# A nanobody against a Clostridium CXXX repeat peptide modification system protein

The starting design is a 122-residue nanobody (VHH) that has no reliably predicted position on its target, a CXXX repeat peptide modification system protein from Clostridium, or possibly one domain of it. All structures and binding effects described here are computed, and none is measured.

Target sequence: MNGKVVVEIDKKDRDKMSELYQKITSMKSLLGIWHNDDLIEINEKNWFQKRLSKDLKKSDKEYNNLWSYIVSKYNLDKKNIERYYLDFEECMIYLTD

Starting nanobody: QVQLAESGGGLVQAGGSLRLSCAASGRTSSILFLGWFRQAPGKERDFVAGIMRVGDGPYYADSVKGRFTITRDNYKNTLYLQMDSLKPEDTAVYYCKGYLDVQQRGLDSNVWGQGTLVTVSS

In silico complex, binder last:
């Protein structure tokens, strides 16, 4: 569902958001695939899953920090931070319901 | 679809070095993670080292940290494993494995190479 257009952001800022988003989604996908791989011994699954989950938590924090930066730079309402959506192709932030 | 081809295995004396290669072909942009696993006779396949296409890393099993180095040449779509200070317990068939970002859930999301034998003699 598309929201209301709020602001167009710099391509440089869009690129930073996109890179970190791709990193996060890649790690989430790998966690699912790794967990379901029957050929990997259970201790190896647990070890790698713990390591990757730690890296994912770190990247989530970085992504949240980057959103806070975007909200501040573009004078967005901090109260709506969880409702903003960034369209990477158009470099547009929308406010969703 | 993705194909993986390993090379570089062989016989080496303890303390020696080998460099394994894993050449990827096909839809290589779908590869999220490329890694090496190994299987010694009578044992299960163990993770050795791996690297993400995008992200932090590389990742190493504790048994090889400091001795093995994994690198990825994105231009050649080739994964390398430099194995230094080899020990007899490193003897195994080494497999390259790719984890794929597939569009449909339930499809095969990983691919194995055929393996390359590494024998470390004392």
């Amino acid at each position: 569902m598309n929201g209301k257009v709020v602001v167009e952001i710099d391509k440089k800022d869009r690129d930073k958001m996109s890179e970190l988003y791709q990193k996060i989604t890649s790690m989430k996908s790998l966690l699912g695939i790794w967990h379901n791989d029957d050929l990997i011994e259970i201790n190896e699954k647990n070890w790698f899953q713990k390591r990757l989950s730690k890296d994912l938590k770190k990247s989530d924090k970085e992504y949240n920090n980057l959103w806070s930066y975007i909200v501040s730079k573009y004078n967005l309402d901090k109260k709506n931070i969880e409702r903003y959506y960034l369209d990477f192709e158009e470099c547009m932030i929308y406010l969703t319901d | 679809q993705v194909q993986l081809a390993e090379s570089g295995g062989g016989l080496v004396q303890a303390g020696g070095s080998l460099r394994l290669s894993c050449a990827a072909s096909g839809r290589t942009s779908s590869i999220l993670f490329l890694g090496w696993f190994r299987q010694a006779p009578g044992k299960e396949r163990d993770f050795v080292a791996g690297i993400m296409r995008v992200g932090d890393g590389p990742y190493y099993a504790d048994s090889v940290k400091g001795r093995f180095t994994i690198t990825r040449d994105n231009y050649k779509n080739t994964l390398y494993l430099q194995m230094d200070s080899l020990k007899p317990e490193d003897t195994a068939v080494y497999y390259c494995k790719g984890y794929l970002d597939v569009q449909q859930r339930g499809l095969d999301s990983n691919v194995w190479g055929q393996g390359t034998l590494v024998t470390v003699s004392s």

Residues are numbered sequentially along each chain, without an antibody numbering scheme. All mutations are in the nanobody. Each design is built on, and compared with, the reference: the best design so far, initially the starting one.

## Design 1: F33L + M52L + S109P

In which direction does F33L + M52L + S109P push predicted binding?

Result: Downward. The mutations remove an aromatic ring from CDR1, put a branched side chain in CDR2 and stiffen CDR3. Neither version has a dependable pose, so contacts cannot explain the decline.

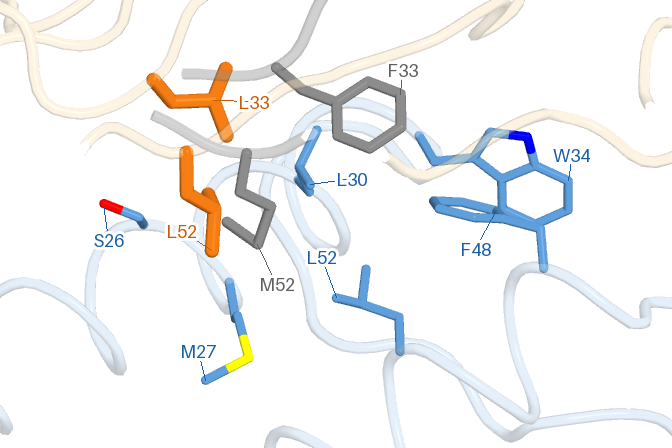
M52L and F33L near target M27, L30, W34 and F48, with old side chains in gray, new ones in orange and target residues in blue. The close-ups each come from a single predicted structure, whose polar contacts are dashed; the discussion ignores those that don't recur across predictions.

## Design 2: P58R + Y59F + Y99P

True or false: compared with the reference, P58R + Y59F + Y99P changes predicted binding very little.

Result: False; it deteriorates. CDR2 gains a positive charge and loses a hydroxyl, while CDR3 trades a tyrosine for proline. The placement is still uncertain, and no single mutation can be blamed.

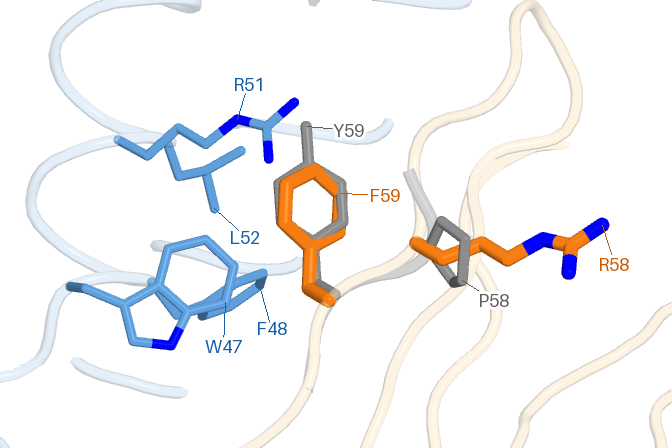
Y59F and P58R near target W47, F48, R51 and L52, with the old nanobody overlaid on the new pose.

## Design 3: Y99D

Is predicted binding preserved in the Y99D variant?

Result: No, it is reduced. A short, acidic side chain replaces an aromatic one in CDR3. With no settled pose before or after, there are no contacts to explain why.

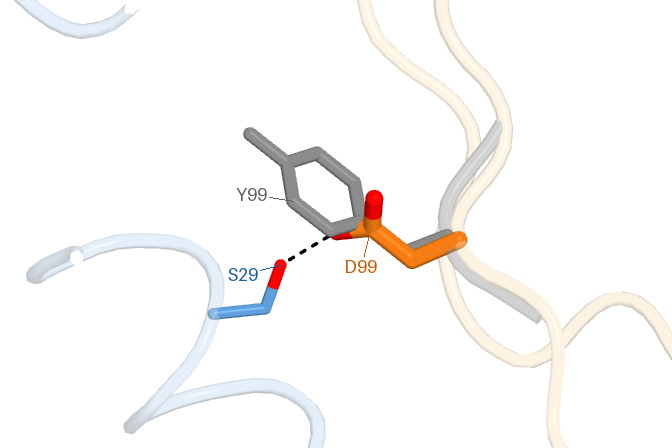
Y99D near target S29, with the old nanobody overlaid on the new pose.

## Design 4: N110Y

Would N110Y be expected to disrupt binding?

Result: No, it enhances predicted binding, and this design becomes the reference. The nanobody now takes up a defined position, with Y110 in CDR3 lying against D37 in a target loop. Tyrosine's broad ring plausibly offers a packing surface that asparagine lacks, while its hydroxyl tolerates polar surroundings.

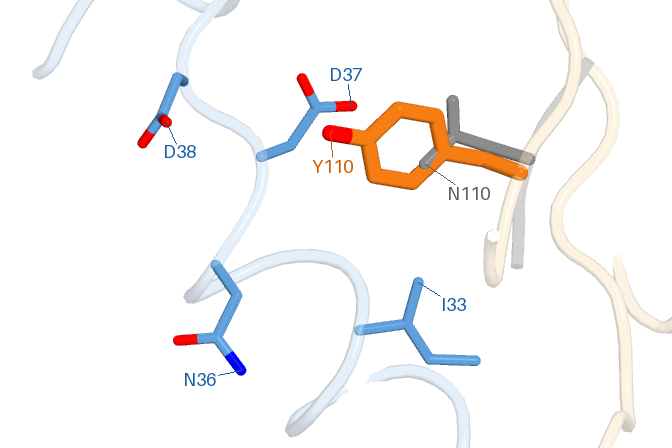
N110Y beside target I33, N36, D37 and D38.

## Design 5: F33L + M52L + S109P

Is the nanobody predicted to be a worse binder after F33L + M52L + S109P, now that it carries Y110?

Result: Yes, much worse. In the reference, F33 nestles among target L30, W34 and F48, M52 rests on target S26 and M27, and S109 meets target I33. The variant has no reliable pose. Taking an aromatic ring out of that hydrophobic patch is a plausible cause, but the mutations are not separated here.

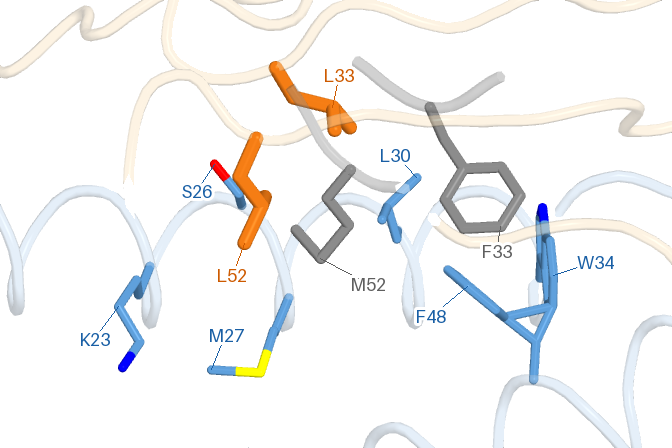
M52L and F33L near target S26, M27, L30, W34 and F48.

## Design 6: L32I

Is L32I bad news for predicted binding?

Result: Neither good nor bad, so the reference stays. L32 in CDR1 only grazes target S26, S29 and I33, whereas I32 sits more firmly against target S29 and L30. The two side chains have the same size and similar hydrophobicity, which may be why the shift matters so little.

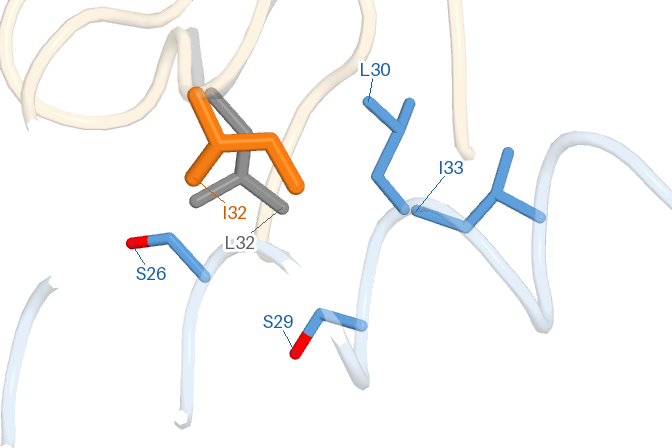
L32I beside target S26, S29, L30 and I33.

## Design 7: L34M + G57I + Y99D

In which direction does L34M + G57I + Y99D move predicted binding?

Result: Sharply upward, and this becomes the reference. In CDR3, Y99 lies against target L30, I33 and W34 and hydrogen-bonds to target D37. D99 stays against L30 and I33 but hydrogen-bonds to W34 instead, a natural pairing of a carboxylate with an indole NH. In CDR2, I57 reaches target K23, where glycine made no lasting contact. CDR1 position 34 has no persistent target contact either way.

Elsewhere, nanobody R45 meets target L39, the F47 backbone hydrogen-bonds to target E44, and Y59 reaches target L52. Nanobody D56 gives up its packing and salt bridge with target K23, but also escapes the like charge of target D55. This design alone cannot divide the credit among the mutations.

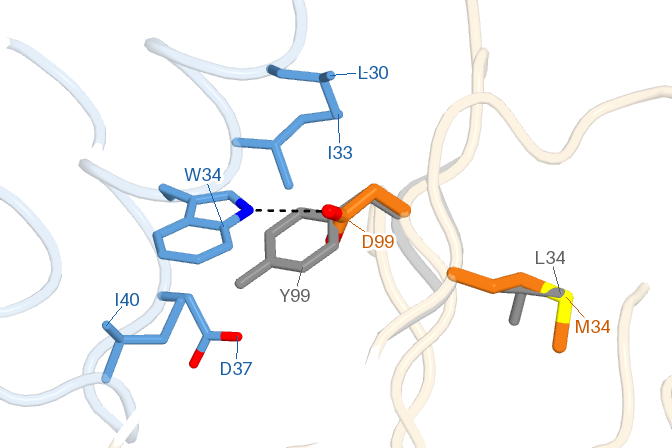
Y99D and L34M near target L30, I33, W34, D37 and I40.

## Design 8: V54M + Y59E + Y110Q

True or false: V54M + Y59E + Y110Q leaves predicted binding almost unchanged.

Result: False; it deteriorates greatly. In the reference, V54 in CDR2 rests on target Q22 and K23, and Y110 on target I33 and D37. Y59 lies along target R51 and L52 and hydrogen-bonds to target D55. The variant cannot be placed reliably. Losing both rings and putting an acid near D55 could each contribute.

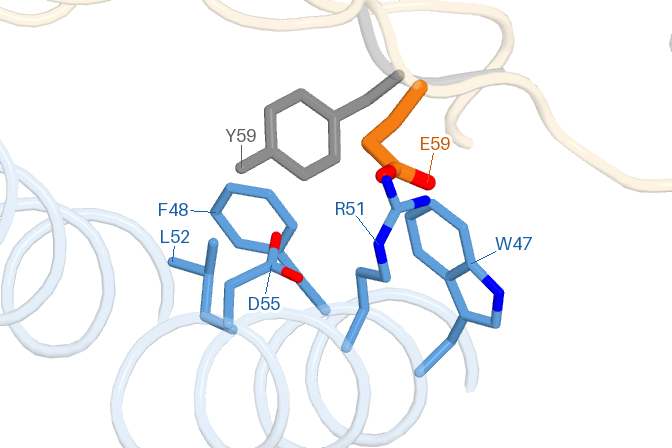
Y59E near target R51, L52 and D55, with the variant overlaid on the reference pose.

## Design 9: V54A + D99Y + S109P

Does the V54A + D99Y + S109P variant preserve predicted binding?

Result: No, it is reduced. The smaller A54 gives up valine's packing against target Q22 and K23 and only brushes target K23 and S26. Y99 hydrogen-bonds to target D37 in place of W34, while P109 touches target I33 as serine did.

Nanobody L32 and M52 gain contact around target S26, but F33 loses target W34 and R45 loses target L39 and E41. The losses seem to outweigh the gains.

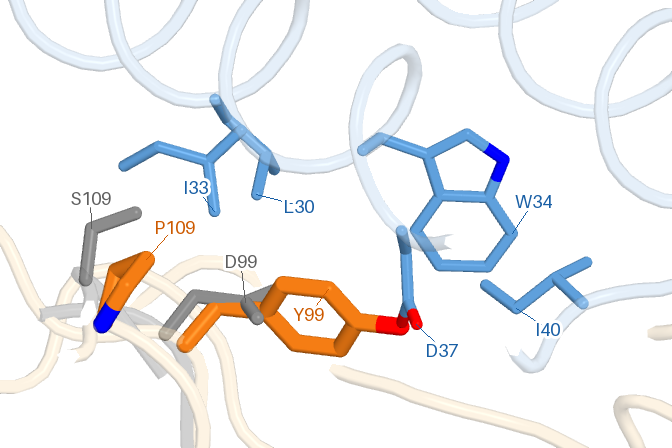
D99Y and S109P near target L30, I33, W34 and D37.

## Design 10: D99Y

Would D99Y alone disrupt predicted binding?

Result: Yes, severely. Tyrosine adds packing against target W34 but trades the hydrogen bond to that residue for one to target D37. Despite new contacts from nanobody L32, M52 and Y59, framework residue R45 loses target L39 and E41, and F47 stops packing against target E44. The bulky ring may keep the framework from seating properly.

This isolates aspartate as important in the reference, although it lowered predicted binding in design 3, so its value depends on the surrounding sequence. The contacts do not explain why design 9, which also has Y99, suffers less.

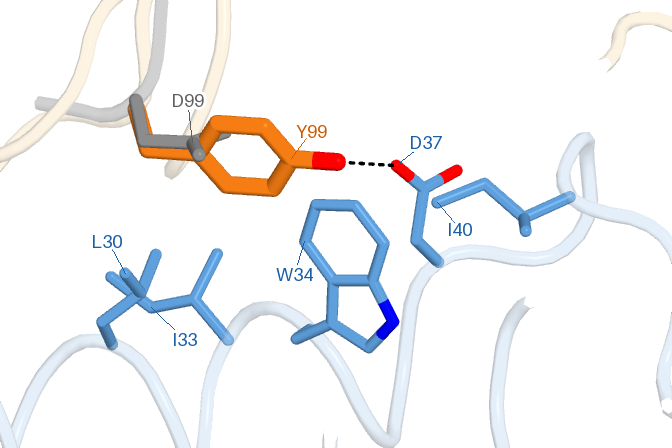
D99Y beside target L30, I33, W34, D37 and I40.

## Design 11: M34L + M52L + D99Y

Does M34L + M52L + D99Y make a worse binder than the reference, as modelled?

Result: Yes, far worse. Nanobody position 34 still makes no lasting contact, and nanobody L52 keeps target M27 but loses target L30. Y99 again hydrogen-bonds to target D37 in place of W34, and framework contacts with target L39, E41 and E44 are lost. D99Y alone produces a large predicted drop, so this says little about the other mutations.

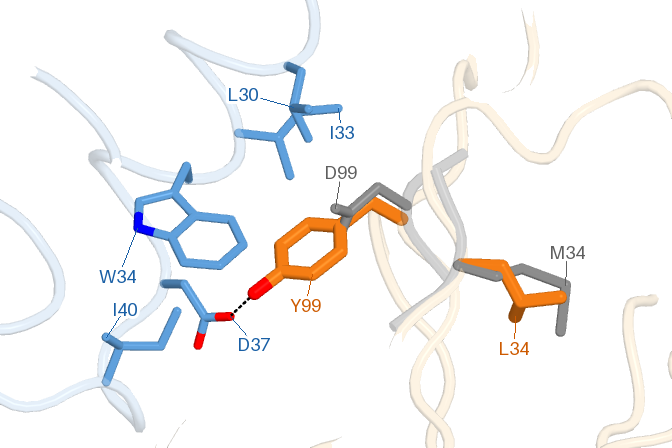
D99Y and M34L near target L30, I33, W34, D37 and I40.

## Design 12: Y59I + D99E + Y110E

Does Y59I + D99E + Y110E spell bad news for predicted binding?

Result: Yes, very bad news, and no dependable pose remains. Isoleucine cannot make Y59's hydrogen bond to target D55, and E99 lengthens the side chain that pairs with target W34. E110 puts a negative charge where a ring lay against target I33 and the acidic D37. Any of these could be responsible.

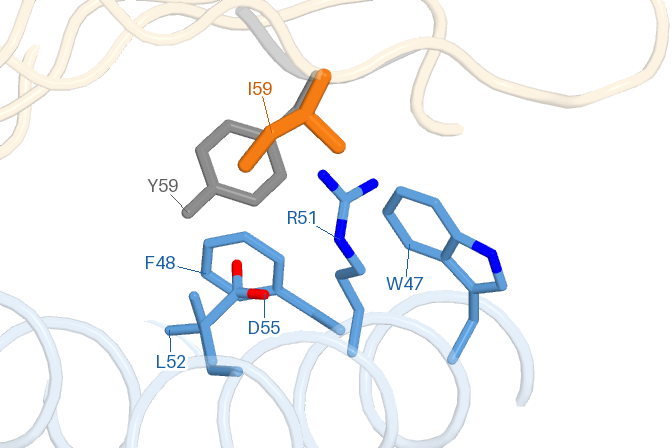
Y59I near target R51, L52 and D55, with the variant overlaid on the reference pose.

## Design 13: Y59W

Which way does Y59W push predicted binding?

Result: Steeply downward, and the pose becomes uncertain. Tryptophan is aromatic too, but it is bulkier and lacks tyrosine's hydroxyl. The site probably needs a ring that fits along target R51 and L52 while holding a hydrogen-bond donor in reach of target D55.

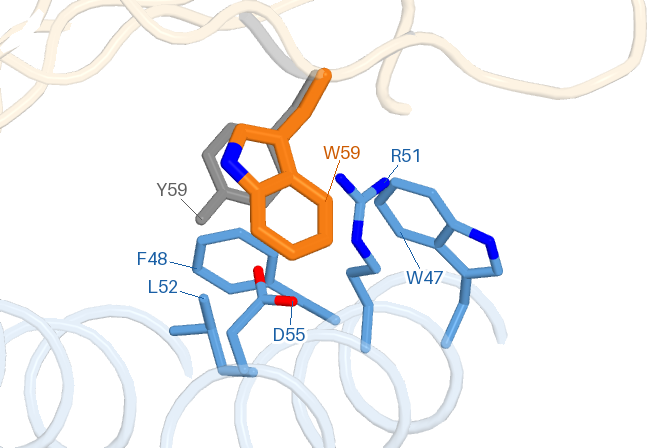
Y59W near target F48, R51, L52 and D55, with the variant overlaid on the reference pose.

## Design 14: D99N + L100F + S109A

True or false: D99N + L100F + S109A has little effect on predicted binding.

Result: False; it falls a long way. N99 still meets target L30 and I33 but loses the hydrogen bond to target W34. F100, like leucine, only skims target I33, and A109 touches it less than serine did. Nanobody M52 and Y59 add contacts, while R45 and F47 lose packing against target L39 and E44.

A neutral amide is a weaker hydrogen-bond acceptor than a carboxylate, which makes D99N a likely contributor, though it is not isolated.

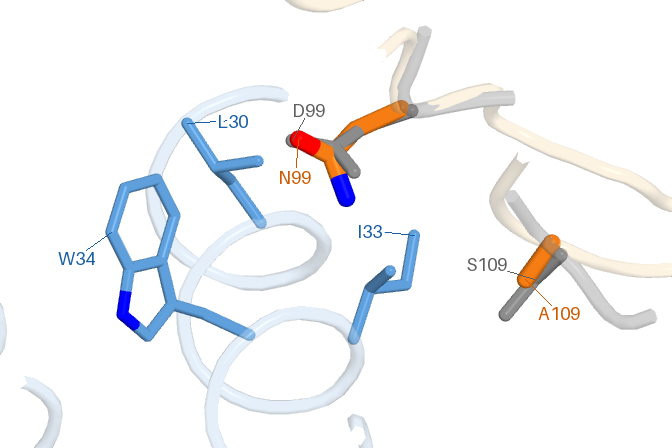
D99N and S109A near target L30, I33 and W34.

## Design 15: L32I + M52L

Is predicted binding preserved with L32I + M52L?

Result: Preserved and improved, making this the reference. Nanobody I32 turns leucine's glancing contacts into packing against target S26 and L30. Nanobody L52 keeps target M27 but gives up L30, so the two hydrophobic side chains may share this helix face more comfortably.

Nanobody D46 moves away from the like charge of target E41, although R45 loses its backbone hydrogen bond to that residue and F47 its packing against target E44. L32I was neutral in an earlier background and M52L is never tested alone, so the gain belongs to the pair.

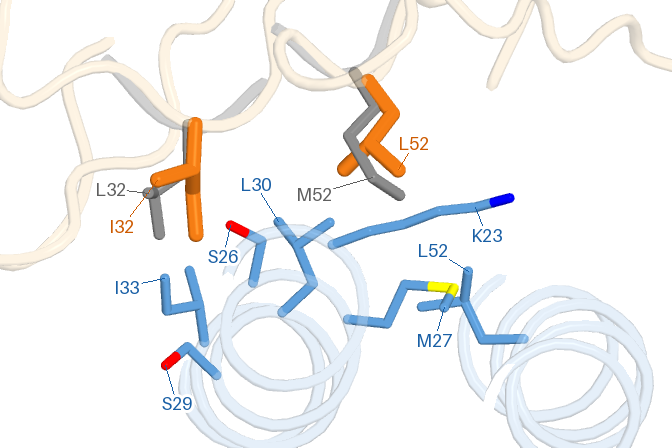
M52L and L32I near target S26, M27, S29 and L30.

## Design 16: F33H + G55D + L100A

Is F33H + G55D + L100A expected to disrupt binding?

Result: Yes, badly, and the variant has no settled pose. Histidine brings polarity to where F33 fits against target L30 and F48. Nanobody D55 adds an acid where glycine grazed the acidic target E19, and A100 shortens a side chain that hardly reached target I33. The first two look the likelier causes, but neither is isolated.

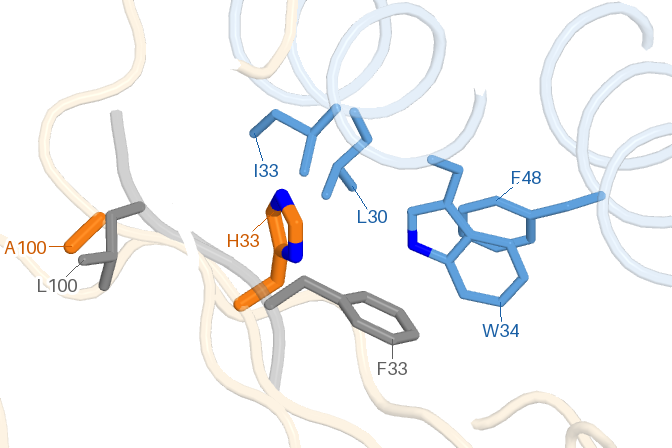
F33H and L100A near target L30, I33, W34 and F48, with the variant overlaid on the reference pose.

## Design 17: L100Y

Is the nanobody a worse predicted binder after L100Y?

Result: No, it is about the same, and the reference stays. Both side chains make only glancing contact with target I33, so the ring appears to have little to grip. Nanobody R45 gains backbone hydrogen bonds to target L39 and E41, while D46 moves near the like charge of E41, with no net benefit.

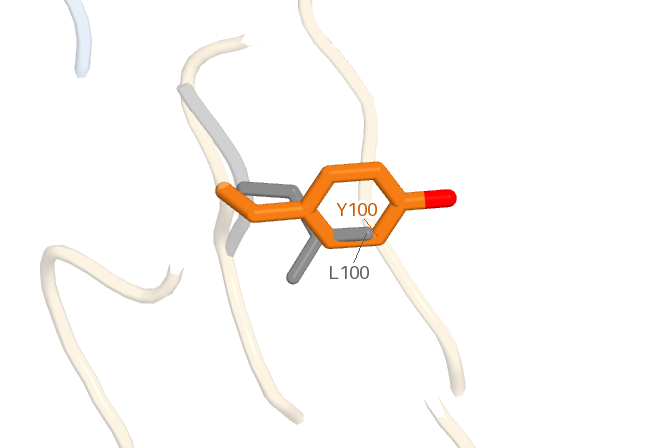
L100Y, with no target residue close enough to be drawn.

## Design 18: L100Q

Is L100Q bad news for binding, as computed?

Result: Neither good nor bad, and it is not carried forward. Glutamine also just brushes target I33. Nanobody R45 regains its backbone hydrogen bond to target E41, and D46 again approaches that acid. Aliphatic, aromatic and polar side chains fare alike at position 100, suggesting that it lies at the rim of the interface.

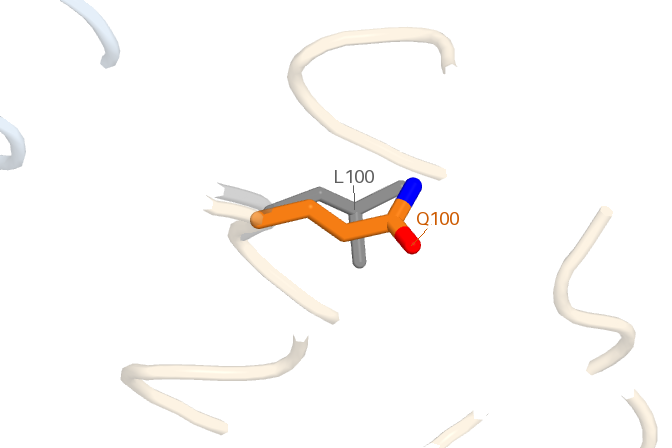
L100Q, with no target residue close enough to be drawn.

## Design 19: Y59A

In which direction does Y59A shift predicted binding?

Result: Far downward, with no reliable pose left. Alanine removes both the ring that lies along target R51 and L52 and the hydroxyl that bonds to target D55. Since smaller and larger replacements each cause a large drop on their own, tyrosine's particular shape and chemistry seem to matter.

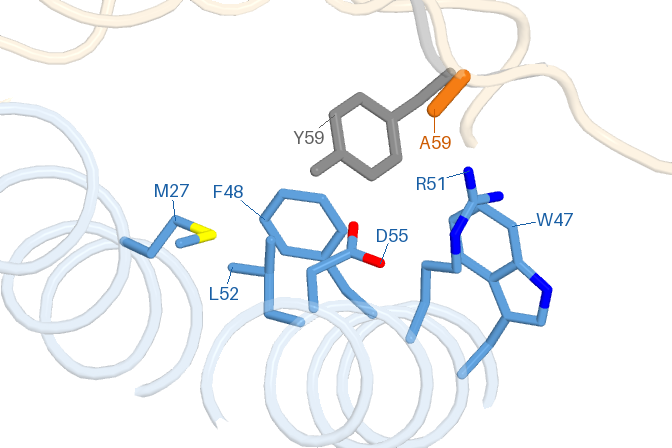
Y59A near target F48, R51, L52 and D55, with the variant overlaid on the reference pose.

## The best design overall

Design 15 is the best, carrying L32I + L34M + M52L + G57I + Y99D + N110Y. It is predicted to bind far better than the starting design, and its interface is modelled with confidence.

Final nanobody: QVQLAESGGGLVQAGGSLRLSCAASGRTSSIIFMGWFRQAPGKERDFVAGILRVGDIPYYADSVKGRFTITRDNYKNTLYLQMDSLKPEDTAVYYCKGDLDVQQRGLDSYVWGQGTLVTVSS

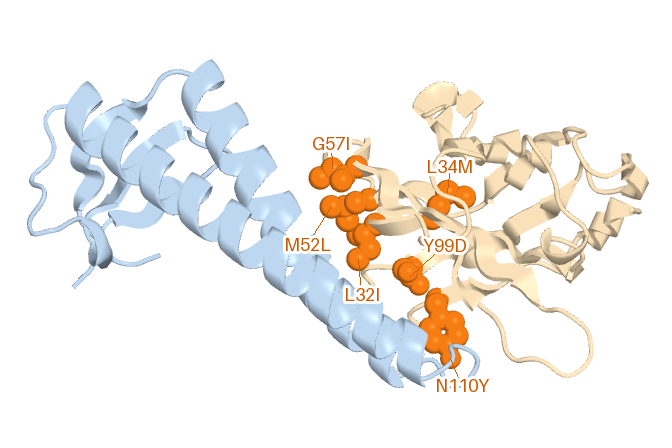
The whole final complex, with the target in pale blue, the nanobody in pale orange and side chains that differ from the start as orange spheres.

## What this target wants from a binder

The predictions favor hydrophobic cover for the target's helical face at M27, L30, I33, W34 and F48, combined with well-placed hydrogen bonds. The best-supported nanobody choices are tyrosine at 59, against target R51, L52 and D55; tyrosine at 110, against target I33 and D37; and, once the rest of the interface is in place, aspartate at 99, bonded to target W34.

With less direct evidence, they favor phenylalanine at 33, aliphatic side chains at 32, 52, 54 and 57, and serine at 109. Nanobody K97 forms a salt bridge with target D37, and framework residues F37, R45, F47 and W112 extend the interface over target W34, W47 and the loop from D37 to I40, though none of these nanobody residues is mutated here. Position 100 tolerates varied chemistry.

The predictions argue against replacing Y59 or returning position 99 to tyrosine. More tentatively, they discourage removing F33, losing the hydrogen bond to target W34, and adding acids beside target E19, D37 or D55.